Student: The target is a DUF2188 domain-containing protein, with this sequence: MDESRYVVRIHPEQGGWWVTRPQWSPLRYLREQGALENAELMAKLHCLTTGQPSGVVLDTADGERVVRRYG

The starting design is an antibody Fv: VH: QVQLQQSGPRLVRPSQTLSLTCAISGDSITSSSARDSWIRQSPSRGLEWLGRTFYYKRWYNDYAVSVKSRITVNPDTSRNQFTLQLNSVTPEDTALYYCARAGDPYYDLGVDALDYWGQGTLVTVSS VL: QSALTQPASVSGSPGQSITISCTGTSSDIGNLYDVNWYQQHPDKAPKVLLYEVYIRPSGVSSRFSGSKSGNTASLTISGLQAEDQADYHCSSLTVSNVPVFGGGTKLTVL

Co-folded model of the target and the binder:
């Protein structure tokens, strides 16, 4: 992971799709699409408002996958 | 199946602490699918989300900015309940108070969809 | 009023369609992906009508639909019925992951 990048993470866990990011409480979505869309929004808005590069990472049993980068 | 039962006093004097309790049946307060909140309603402000508590690997608390300096929401796992404490109340804190739960052990509706509501407690703050 | 603005009241006749808006009015709301809608009859707690903008829970009539465009979410009720007379509330998340409610809309069925 890029050490300067603000990363929003998505993690499937029994009964939901969890979205986590630095400094904020985790969110839980019922469906993967909801989690992805909100994580991308969070990362995009962080980049736009702060100028810090950001991204979305999906963590699964098979490993990490970078979904999106901003900046 | 999930039910929320509220209790607490209905009259509180200015400058005192408003304390309410919400007992949960049908699911655990530590359920990772659930987030437990306090909301109040008044004619002048409508519905106002106040704060929540939930467990996901550790306990989290989130509070509305408008009350953050005065509010505490605490879980009590041994009694399967959570409390609201609102300090230094004024007549502006007079409202119908609800506890509510987002999350359903059988059907999960979304991050903040409040599926279950307590019966409501009208709290009056006056001398 | 909160960061979400709703009209104070809306009216319609039985059989008509009406739309209730919910507009994010501050930078704290973002793009309204997490909008929920609640129906509240007098002396009752609110009940979830829609979540994640347009998704209906089991048991909610297909007459209720939701959408968003820009920073405005909309609840549409088609085929109005007398029992639809109620207060309607939207909620969304702030960028800080905490909920806020709109001011509420009283729907009158004439």
């Amino acid at each position: 992971m890029d050490e300067s990048r603000y990363v929003v993470r998505i993690h499937p866990e029994q009964g939901g799709w969890w979205v986590t990011r630095p400094q904020w409480s985790p969110l839980r979505y019922l469906r993967e699409q909801g989690a992805l869309e909100n994580a991308e929004l969070m990362a995009k808005l962080h980049c736009l408002t702060t100028g810090q590069p950001s991204g979305v990472v999906l963590d699964t049993a098979d490993g990490e996958r970078v979904v999106r980068r901003y900046g | 199946q999930v039910q929320l039962q509220q209790s607490g006093p209905r009259l509180v004097r200015p400058s005192q602490t408003l304390s309410l309790t919400c007992a949960i049946s049908g699911d655990s307060i530590t359920s990772s699918s659930a987030r437990d909140s306090w909301i109040r309603q008044s004619p002048s402000r409508g519905l106002e989300w106040l704060g929540r508590t939930f467990y996901y690997k550790r306990w989290y608390n989130d509070y509305a900015v408008s009350v953050k300096s005065r509010i505490t929401v605490n879980p009590d796992t041994s009694r399967n309940q959570f409390t609201l404490q609102l300090n230094s109340v004024t007549p502006e804190d007079t409202a119908l108070y609800y506890c509510a739960r987002a999350g359903d052990p059988y059907y999960d509706l979304g991050v903040d969809a409040l599926d279950y509501w307590g019966q409501g407690t009208l709290v009056t703050v006056s001398s | 009023q909160s960061a979400l603005t709703q009209p104070a009241s809306v009216s319609g006749s039985p059989g008509q369609s009406i739309t209730i808006s919910c507009t994010g009015t501050s930078s704290d709301i973002g793009n309204l992906y997490d909008v929920n809608w609640y129906q509240q009859h007098p002396d009752k707690a609110p009940k979830v009508l829609l979540y994640e903008v347009y998704i209906r829970p089991s048991g909610v009539s297909s007459r209720f639909s939701g959408s968003k465009s820009g920073n405005t979410a909309s609840l549409t009720i088609s085929g109005l019925q007398a029992e639809d007379q109620a207060d309607y509330h939207c909620s969304s998340l702030t960028v800080s992951n905490v909920p806020v409610f709109g001011g509420g809309t009283k729907l009158t069925v004439l």

How does it sit on the target?

Tutor: Every structure and outcome here is a prediction from modeled complexes, not a measurement. Numbering runs sequentially along each chain.

Heavy-chain F54 and Y60 rest against target loop residues S25 and P26, while heavy-chain Y56 meets target E13, W18 and P26. Heavy-chain D108 forms a salt bridge with target R28. Light-chain N31, Y33 and V95 reach the target's helical residues L41, N38 and L45, respectively.

Student: Heavy-chain V111, in CDR-H3, only grazes target R28. Is the V111->S variant worse at binding than the starting design?

Tutor: No, it is predicted to be about equivalent. The serine lies against target R28 and Y29, and light-chain E52 gains a salt bridge to target R31. These contacts apparently add little, so the starting design remains the current lead.

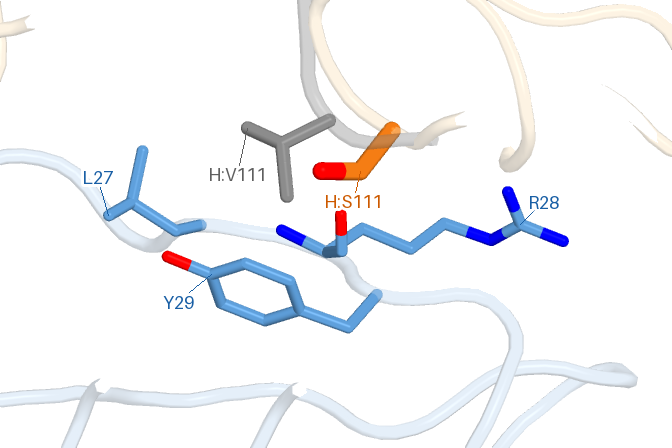
Heavy-chain V111->S, with the old side chain in gray, the new one in orange, and target L27, R28 and Y29 in blue. The close-ups each come from a single predicted structure, whose polar contacts are dashed; a bond that most other predictions lack is treated as absent in the text.

Student: Heavy-chain K57 in CDR-H2 brushes target E13, and light-chain Y33 in CDR-L1 rests on target N38. If we introduce heavy-chain K57->A / light-chain Y33->H, should we expect improvement?

Tutor: No, expect a decline. No reliable pose emerges, so new contacts cannot explain it. Removing a positive charge near target E13 may matter, but this pair does not separate the mutations.

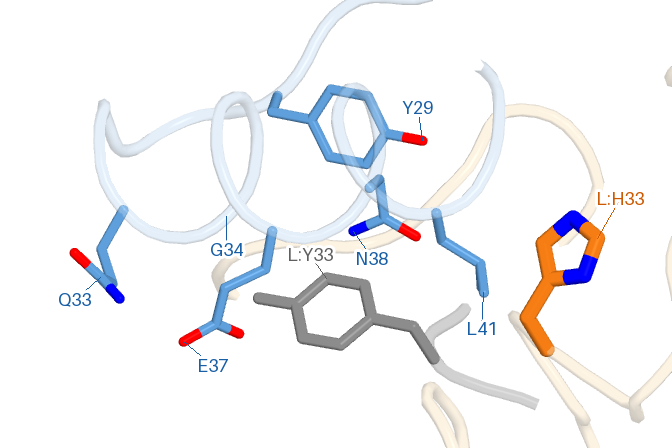
Light-chain Y33->H near target E37, N38 and L41.

Student: Heavy-chain Y60 in CDR-H2 covers target S25 and P26. Light-chain N97 in CDR-L3 touches target L27 and hydrogen-bonds to target R21 and the S25 backbone. Verdict on heavy-chain Y60->V / light-chain Y33->E / light-chain N97->D?

Tutor: Strongly detrimental in the prediction, again without a trustworthy pose. Losing aromatic surface while adding negative charges near nonpolar target residues could be costly, though no single mutation can be blamed.

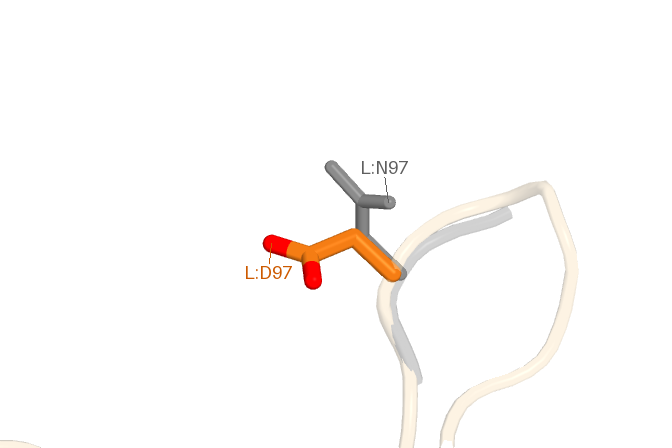
Light-chain N97->D, with the old binder laid onto the new pose.

Student: Light-chain Y33 contacts target N38, and light-chain I55 in CDR-L2 just reaches target R31. Predict the effect of light-chain Y33->H / I55->E on complex formation.

Tutor: It is predicted to be essentially unaffected, so the current lead stays. The histidine hydrogen-bonds to target N38 and touches target L41, while the glutamate stays marginal. Light-chain N97 loses its bond to the target S25 backbone. Histidine seems tolerable, which casts suspicion on heavy-chain K57->A in the earlier pair.

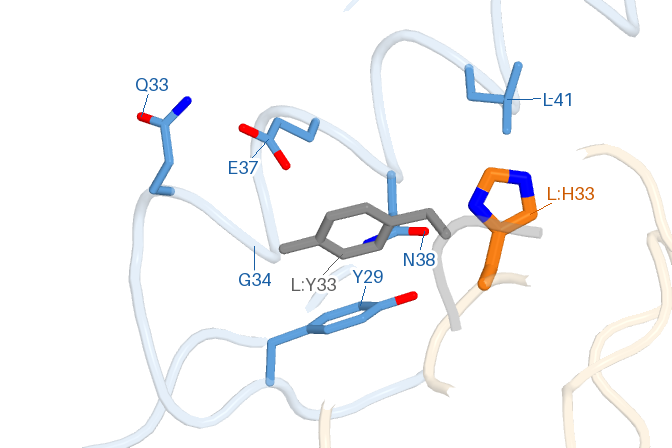
Light-chain Y33->H beside target Y29, N38 and L41.

Student: Light-chain N97 has those hydrogen bonds to target R21 and S25. Is the N97->W variant worse at binding than the current lead?

Tutor: No, it is predicted to be better, and becomes the current lead. Tryptophan gives up those bonds, but settles against target L27, L41 and M42 and hydrogen-bonds to target N38. A backbone bond to target R21 also passes from light-chain V95 to S96. The large ring probably helps by covering a hydrophobic patch between strand and helix while still offering a hydrogen-bond donor.

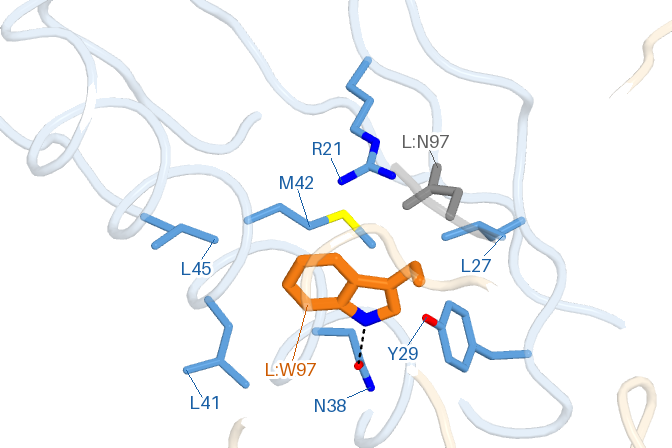
Light-chain N97->W among target L27, N38, L41, M42 and L45.

Student: Heavy-chain L109 in CDR-H3 has no stable contact, and light-chain Y33 lies on target N38. Should we expect heavy-chain L109->I / light-chain Y33->F to improve the binder?

Tutor: Yes, improvement is expected, and both mutations join the current lead. The isoleucine leans on target R28, and their backbones hydrogen-bond, while the phenylalanine only skims target L41. A beta-branched residue may favor the extended shape needed to pair with a strand, although neither mutation is isolated here.

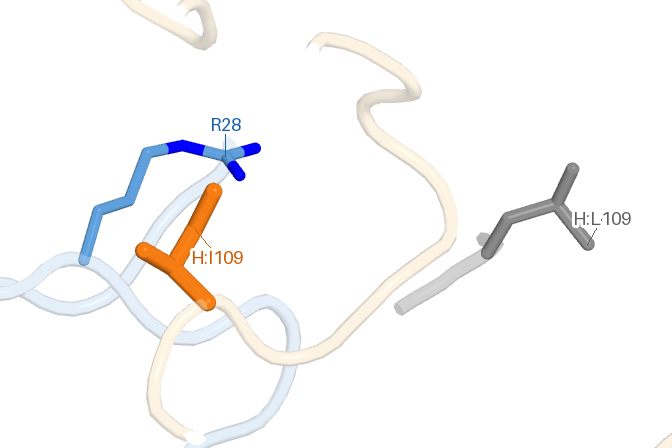
Heavy-chain L109->I beside target R28, with the old binder laid onto the new pose.

Student: Heavy-chain D112 in CDR-H3 makes no lasting contact. Light-chain W97 now covers target L27, L41, M42 and L45 and bonds to target N38. Verdict on heavy-chain D112->N / light-chain W97->N?

Tutor: Predicted to be strongly detrimental. Light-chain N97 recovers its original contacts, but the pose shifts and heavy-chain I109 loses its backbone bond to target R28. Heavy-chain N112 stays out of steady contact. Uncovering the hydrophobic patch is a likely cost, though both mutations may contribute.

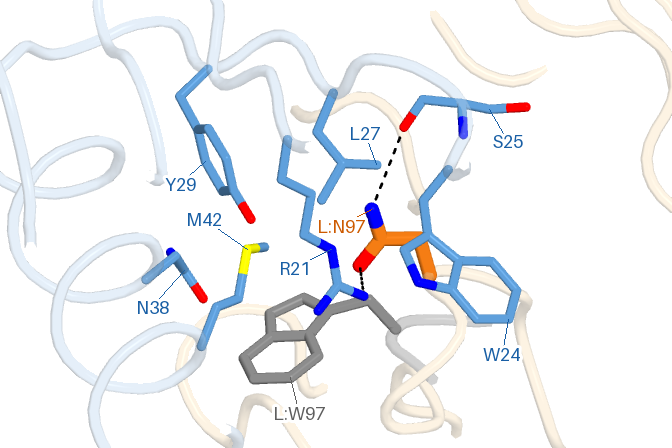
Light-chain W97->N with target R21, S25, L27 and M42.

Student: Heavy-chain R35 in CDR-H1 bonds to the target P26 backbone, heavy-chain I109 pairs with target R28, and light-chain W97 covers the patch. What do you predict for heavy-chain R35->A / heavy-chain I109->P / light-chain W97->G?

Tutor: Complex formation is predicted to be disfavored. In a shifted pose, the alanine has no stable contact, the proline meets target L30, and the glycine hardly reaches target R21 and L27. Proline lacks a backbone NH and glycine lacks a side chain, so both strand pairing and packing plausibly suffer.

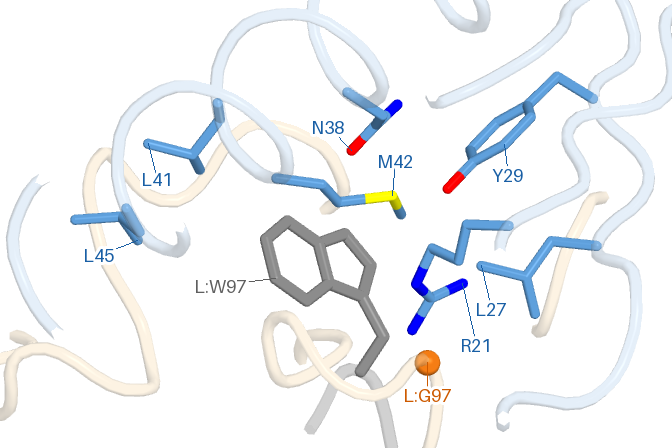
Light-chain W97->G with target R21, L27, L41 and M42.

Student: Heavy-chain Y56 in CDR-H2 hydrogen-bonds to target H11 and E13 and lies against target W18 and P26. Heavy-chain R35 bonds to target P26, and light-chain D28 in CDR-L1 grazes target L45, L48 and T49. Is heavy-chain R35->L / heavy-chain Y56->I / light-chain D28->W worse than the current lead?

Tutor: Yes, predicted binding is far worse. The isoleucine still touches target W18 and P26 but loses the hydrogen bonds, the leucine has no steady partner, and the tryptophan meets target L45. The pose shifts, and heavy-chain I109 leaves target R28. The lost polar contacts may have helped hold the heavy chain in place.

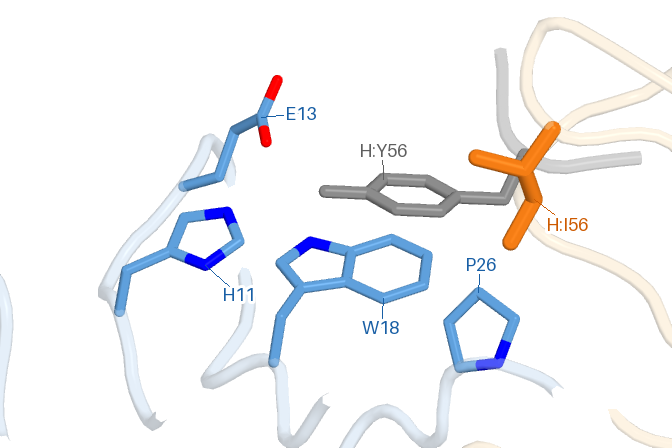
Heavy-chain Y56->I with target H11, E13, W18 and P26.

Student: Heavy-chain P105 in CDR-H3 brushes target R28 and L30, light-chain N31 in CDR-L1 now lacks a stable contact, and light-chain W97 covers the patch. Should heavy-chain P105->S / light-chain N31->G / light-chain W97->P improve things?

Tutor: No, expect a large decline. The new proline touches target W24 and L27 but misses the helix, while the serine and glycine make little or no contact. The pose moves, and heavy-chain I109 again leaves target R28. Losing the tryptophan is a plausible cause, though it is not isolated.

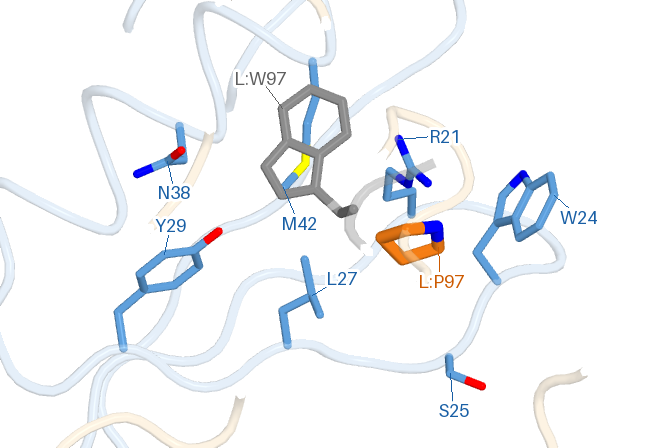
Light-chain W97->P with target W24, L27, N38 and M42.

Student: Verdict on light-chain W97->N alone, replacing the ring that spans target L27 and the helix?

Tutor: Strongly detrimental, by prediction. Asparagine bonds to target R21 and S25 and touches target L27, but the pose shifts and heavy-chain D108 loses interactions with target Y29, L30 and R31. This isolates the position: the restored hydrogen bonds apparently cannot replace the ring's packing.

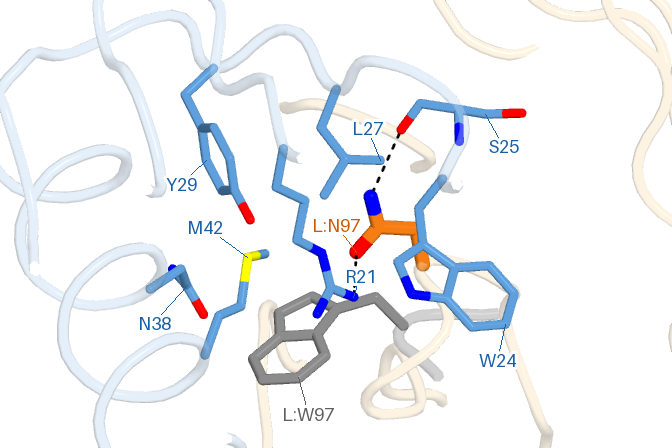
Light-chain W97->N near target R21, S25, L27 and N38.

Student: Heavy-chain D112 has no steady partner on the target. Predict the effect of D112->N alone.

Tutor: Complex formation is predicted to be disfavored. The asparagine has no partner either, yet heavy-chain D108 loses its contact with target Y29 and its bond to target L30, and heavy-chain I109 loses its bond to target R28. The aspartate may support the shape of CDR-H3 and so act indirectly.

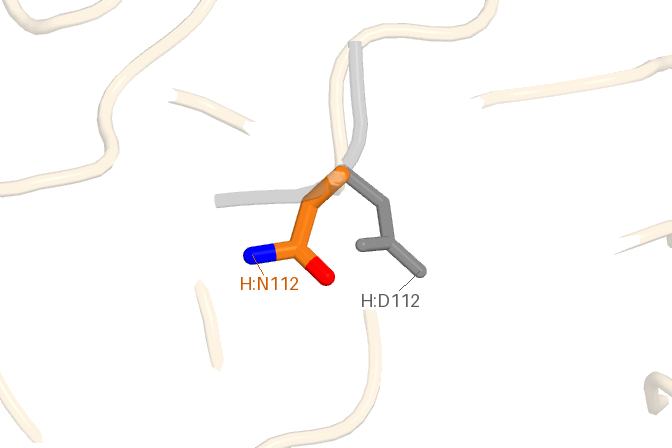
Heavy-chain D112->N, with no target residue near enough to draw.

Student: Heavy-chain S33 in CDR-H1 skims target R28, heavy-chain R35 bonds to target P26, and heavy-chain Y60 covers target S25 and P26. Is heavy-chain S33->E / R35->Y / Y60->F worse than the current lead?

Tutor: No, it is predicted to be about equivalent, and is not carried forward. The tyrosine keeps the backbone bond and the phenylalanine keeps the packing, which may explain the tolerance. The glutamate only grazes target Q14 and R28. Heavy-chain I109 loses target R28 without an evident net penalty, which the contacts do not fully explain.

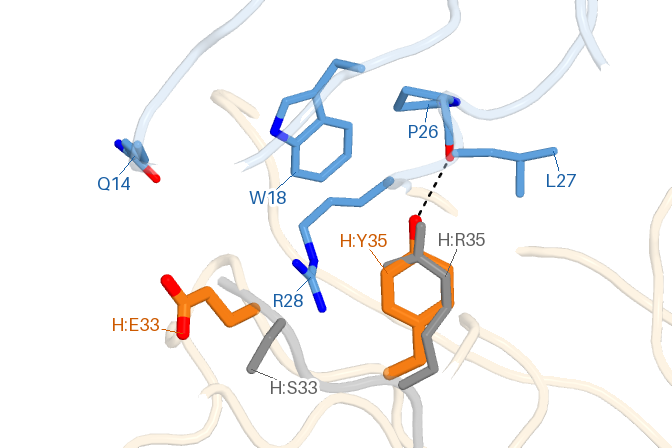
Heavy-chain R35->Y / S33->E with target Q14, P26 and R28.

Student: Heavy-chain Y56 engages target H11, E13, W18 and P26. If we introduce Y56->K, should we expect improvement?

Tutor: No, expect a steep decline. Lysine forms a salt bridge with target E13 and touches target W18, but loses target H11 and P26. The pose shifts, and heavy-chain K57 loses its own bridge to target E13. The new charge seems merely to take over its neighbor's role, at the cost of tyrosine's ring and hydroxyl.

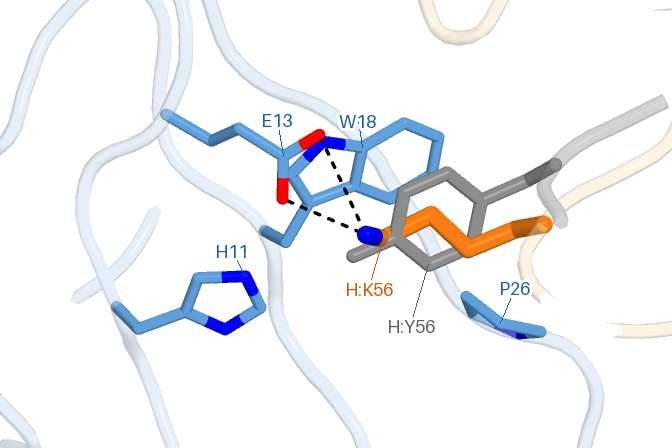
Heavy-chain Y56->K with target H11, E13, W18 and P26.

Student: Heavy-chain R35 bonds to target P26, while heavy-chain P105 and Y107 in CDR-H3 lightly touch target R28 and L30. Verdict on heavy-chain R35->A / P105->E / Y107->P?

Tutor: Predicted to be beneficial, and this variant becomes the current lead. Neither the alanine nor the glutamate has a stable contact, but the new proline's backbone hydrogen-bonds to target R28. Proline may steady the loop, and a more negative binder may suit that arginine. The credit belongs to the combination.

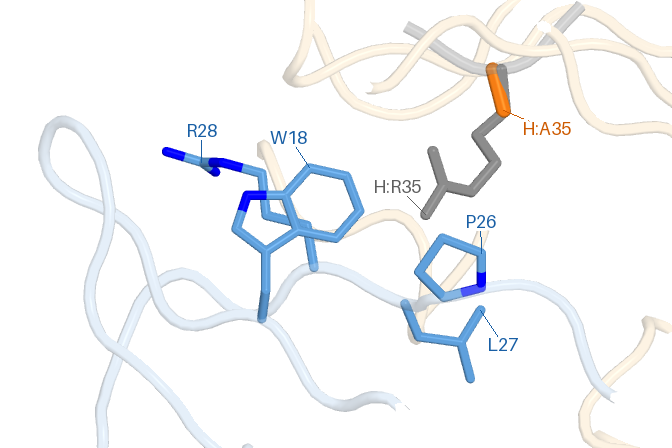
Heavy-chain R35->A with target W18, P26, L27 and R28.

Student: Heavy-chain I109 rests on target R28 and pairs with its backbone, and light-chain W97 still covers the patch. Predict the outcome of heavy-chain I109->L / light-chain W97->N.

Tutor: Complex formation is predicted to be strongly disfavored. The leucine keeps the backbone bond but loses the packing, the asparagine touches only target L27, and light-chain I29 loses target L45. Reduced contact with the helix probably accounts for much of this, consistent with light-chain W97->N alone.

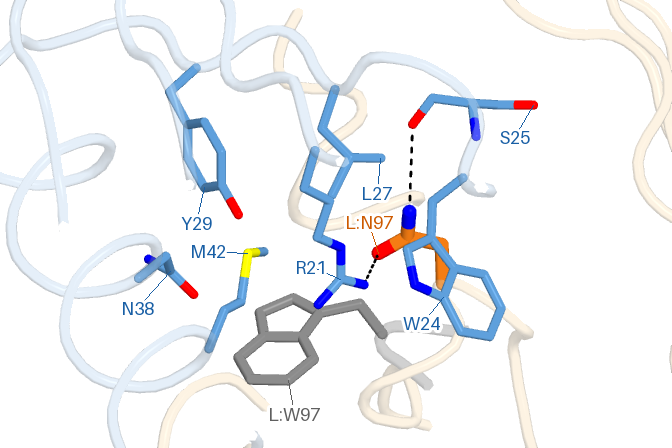
Light-chain W97->N beside target L27, N38 and M42.

Student: Which design ranks best overall?

Tutor: The one carrying heavy-chain R35->A / P105->E / Y107->P / L109->I and light-chain Y33->F / N97->W. It is predicted to bind far better than the start, with a confidently modeled interface. Its sequence is: VH: QVQLQQSGPRLVRPSQTLSLTCAISGDSITSSSAADSWIRQSPSRGLEWLGRTFYYKRWYNDYAVSVKSRITVNPDTSRNQFTLQLNSVTPEDTALYYCARAGDEYPDIGVDALDYWGQGTLVTVSS VL: QSALTQPASVSGSPGQSITISCTGTSSDIGNLFDVNWYQQHPDKAPKVLLYEVYIRPSGVSSRFSGSKSGNTASLTISGLQAEDQADYHCSSLTVSWVPVFGGGTKLTVL

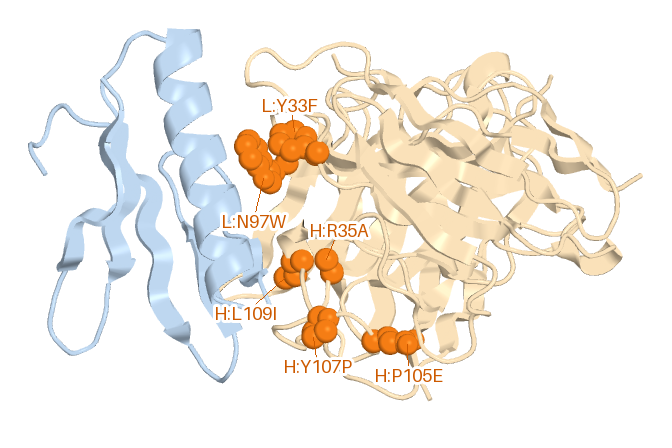
The whole final complex, with the target pale blue, the binder pale orange, and side chains that differ from the start as orange spheres.

Student: What does this target want from a binder?

Tutor: The predictions favor tryptophan at light-chain 97, covering target L27, L41, M42 and L45 and bonding to target N38, with nonpolar light-chain I29 and V95 also meeting the helix. They favor tyrosine at heavy-chain 56, its ring on target W18 and P26 and its hydroxyl available to target H11 and E13, beside a positive heavy-chain K57. Aromatic rings at heavy-chain 54 and 60 cover target S25 and P26, and phenylalanine appears acceptable at 60.

They also favor a CDR-H3 that follows the target strand, with the backbones of heavy-chain P107, I109 and G110 bonding to target R28, and heavy-chain D108 meeting target Y29 and L30. Heavy-chain 35 appears more forgiving. The predictions argue against a small residue at light-chain 97, against trading the heavy-chain Y56 ring for a positive charge, and against neutralizing heavy-chain D112, even though it makes no steady contact with the target.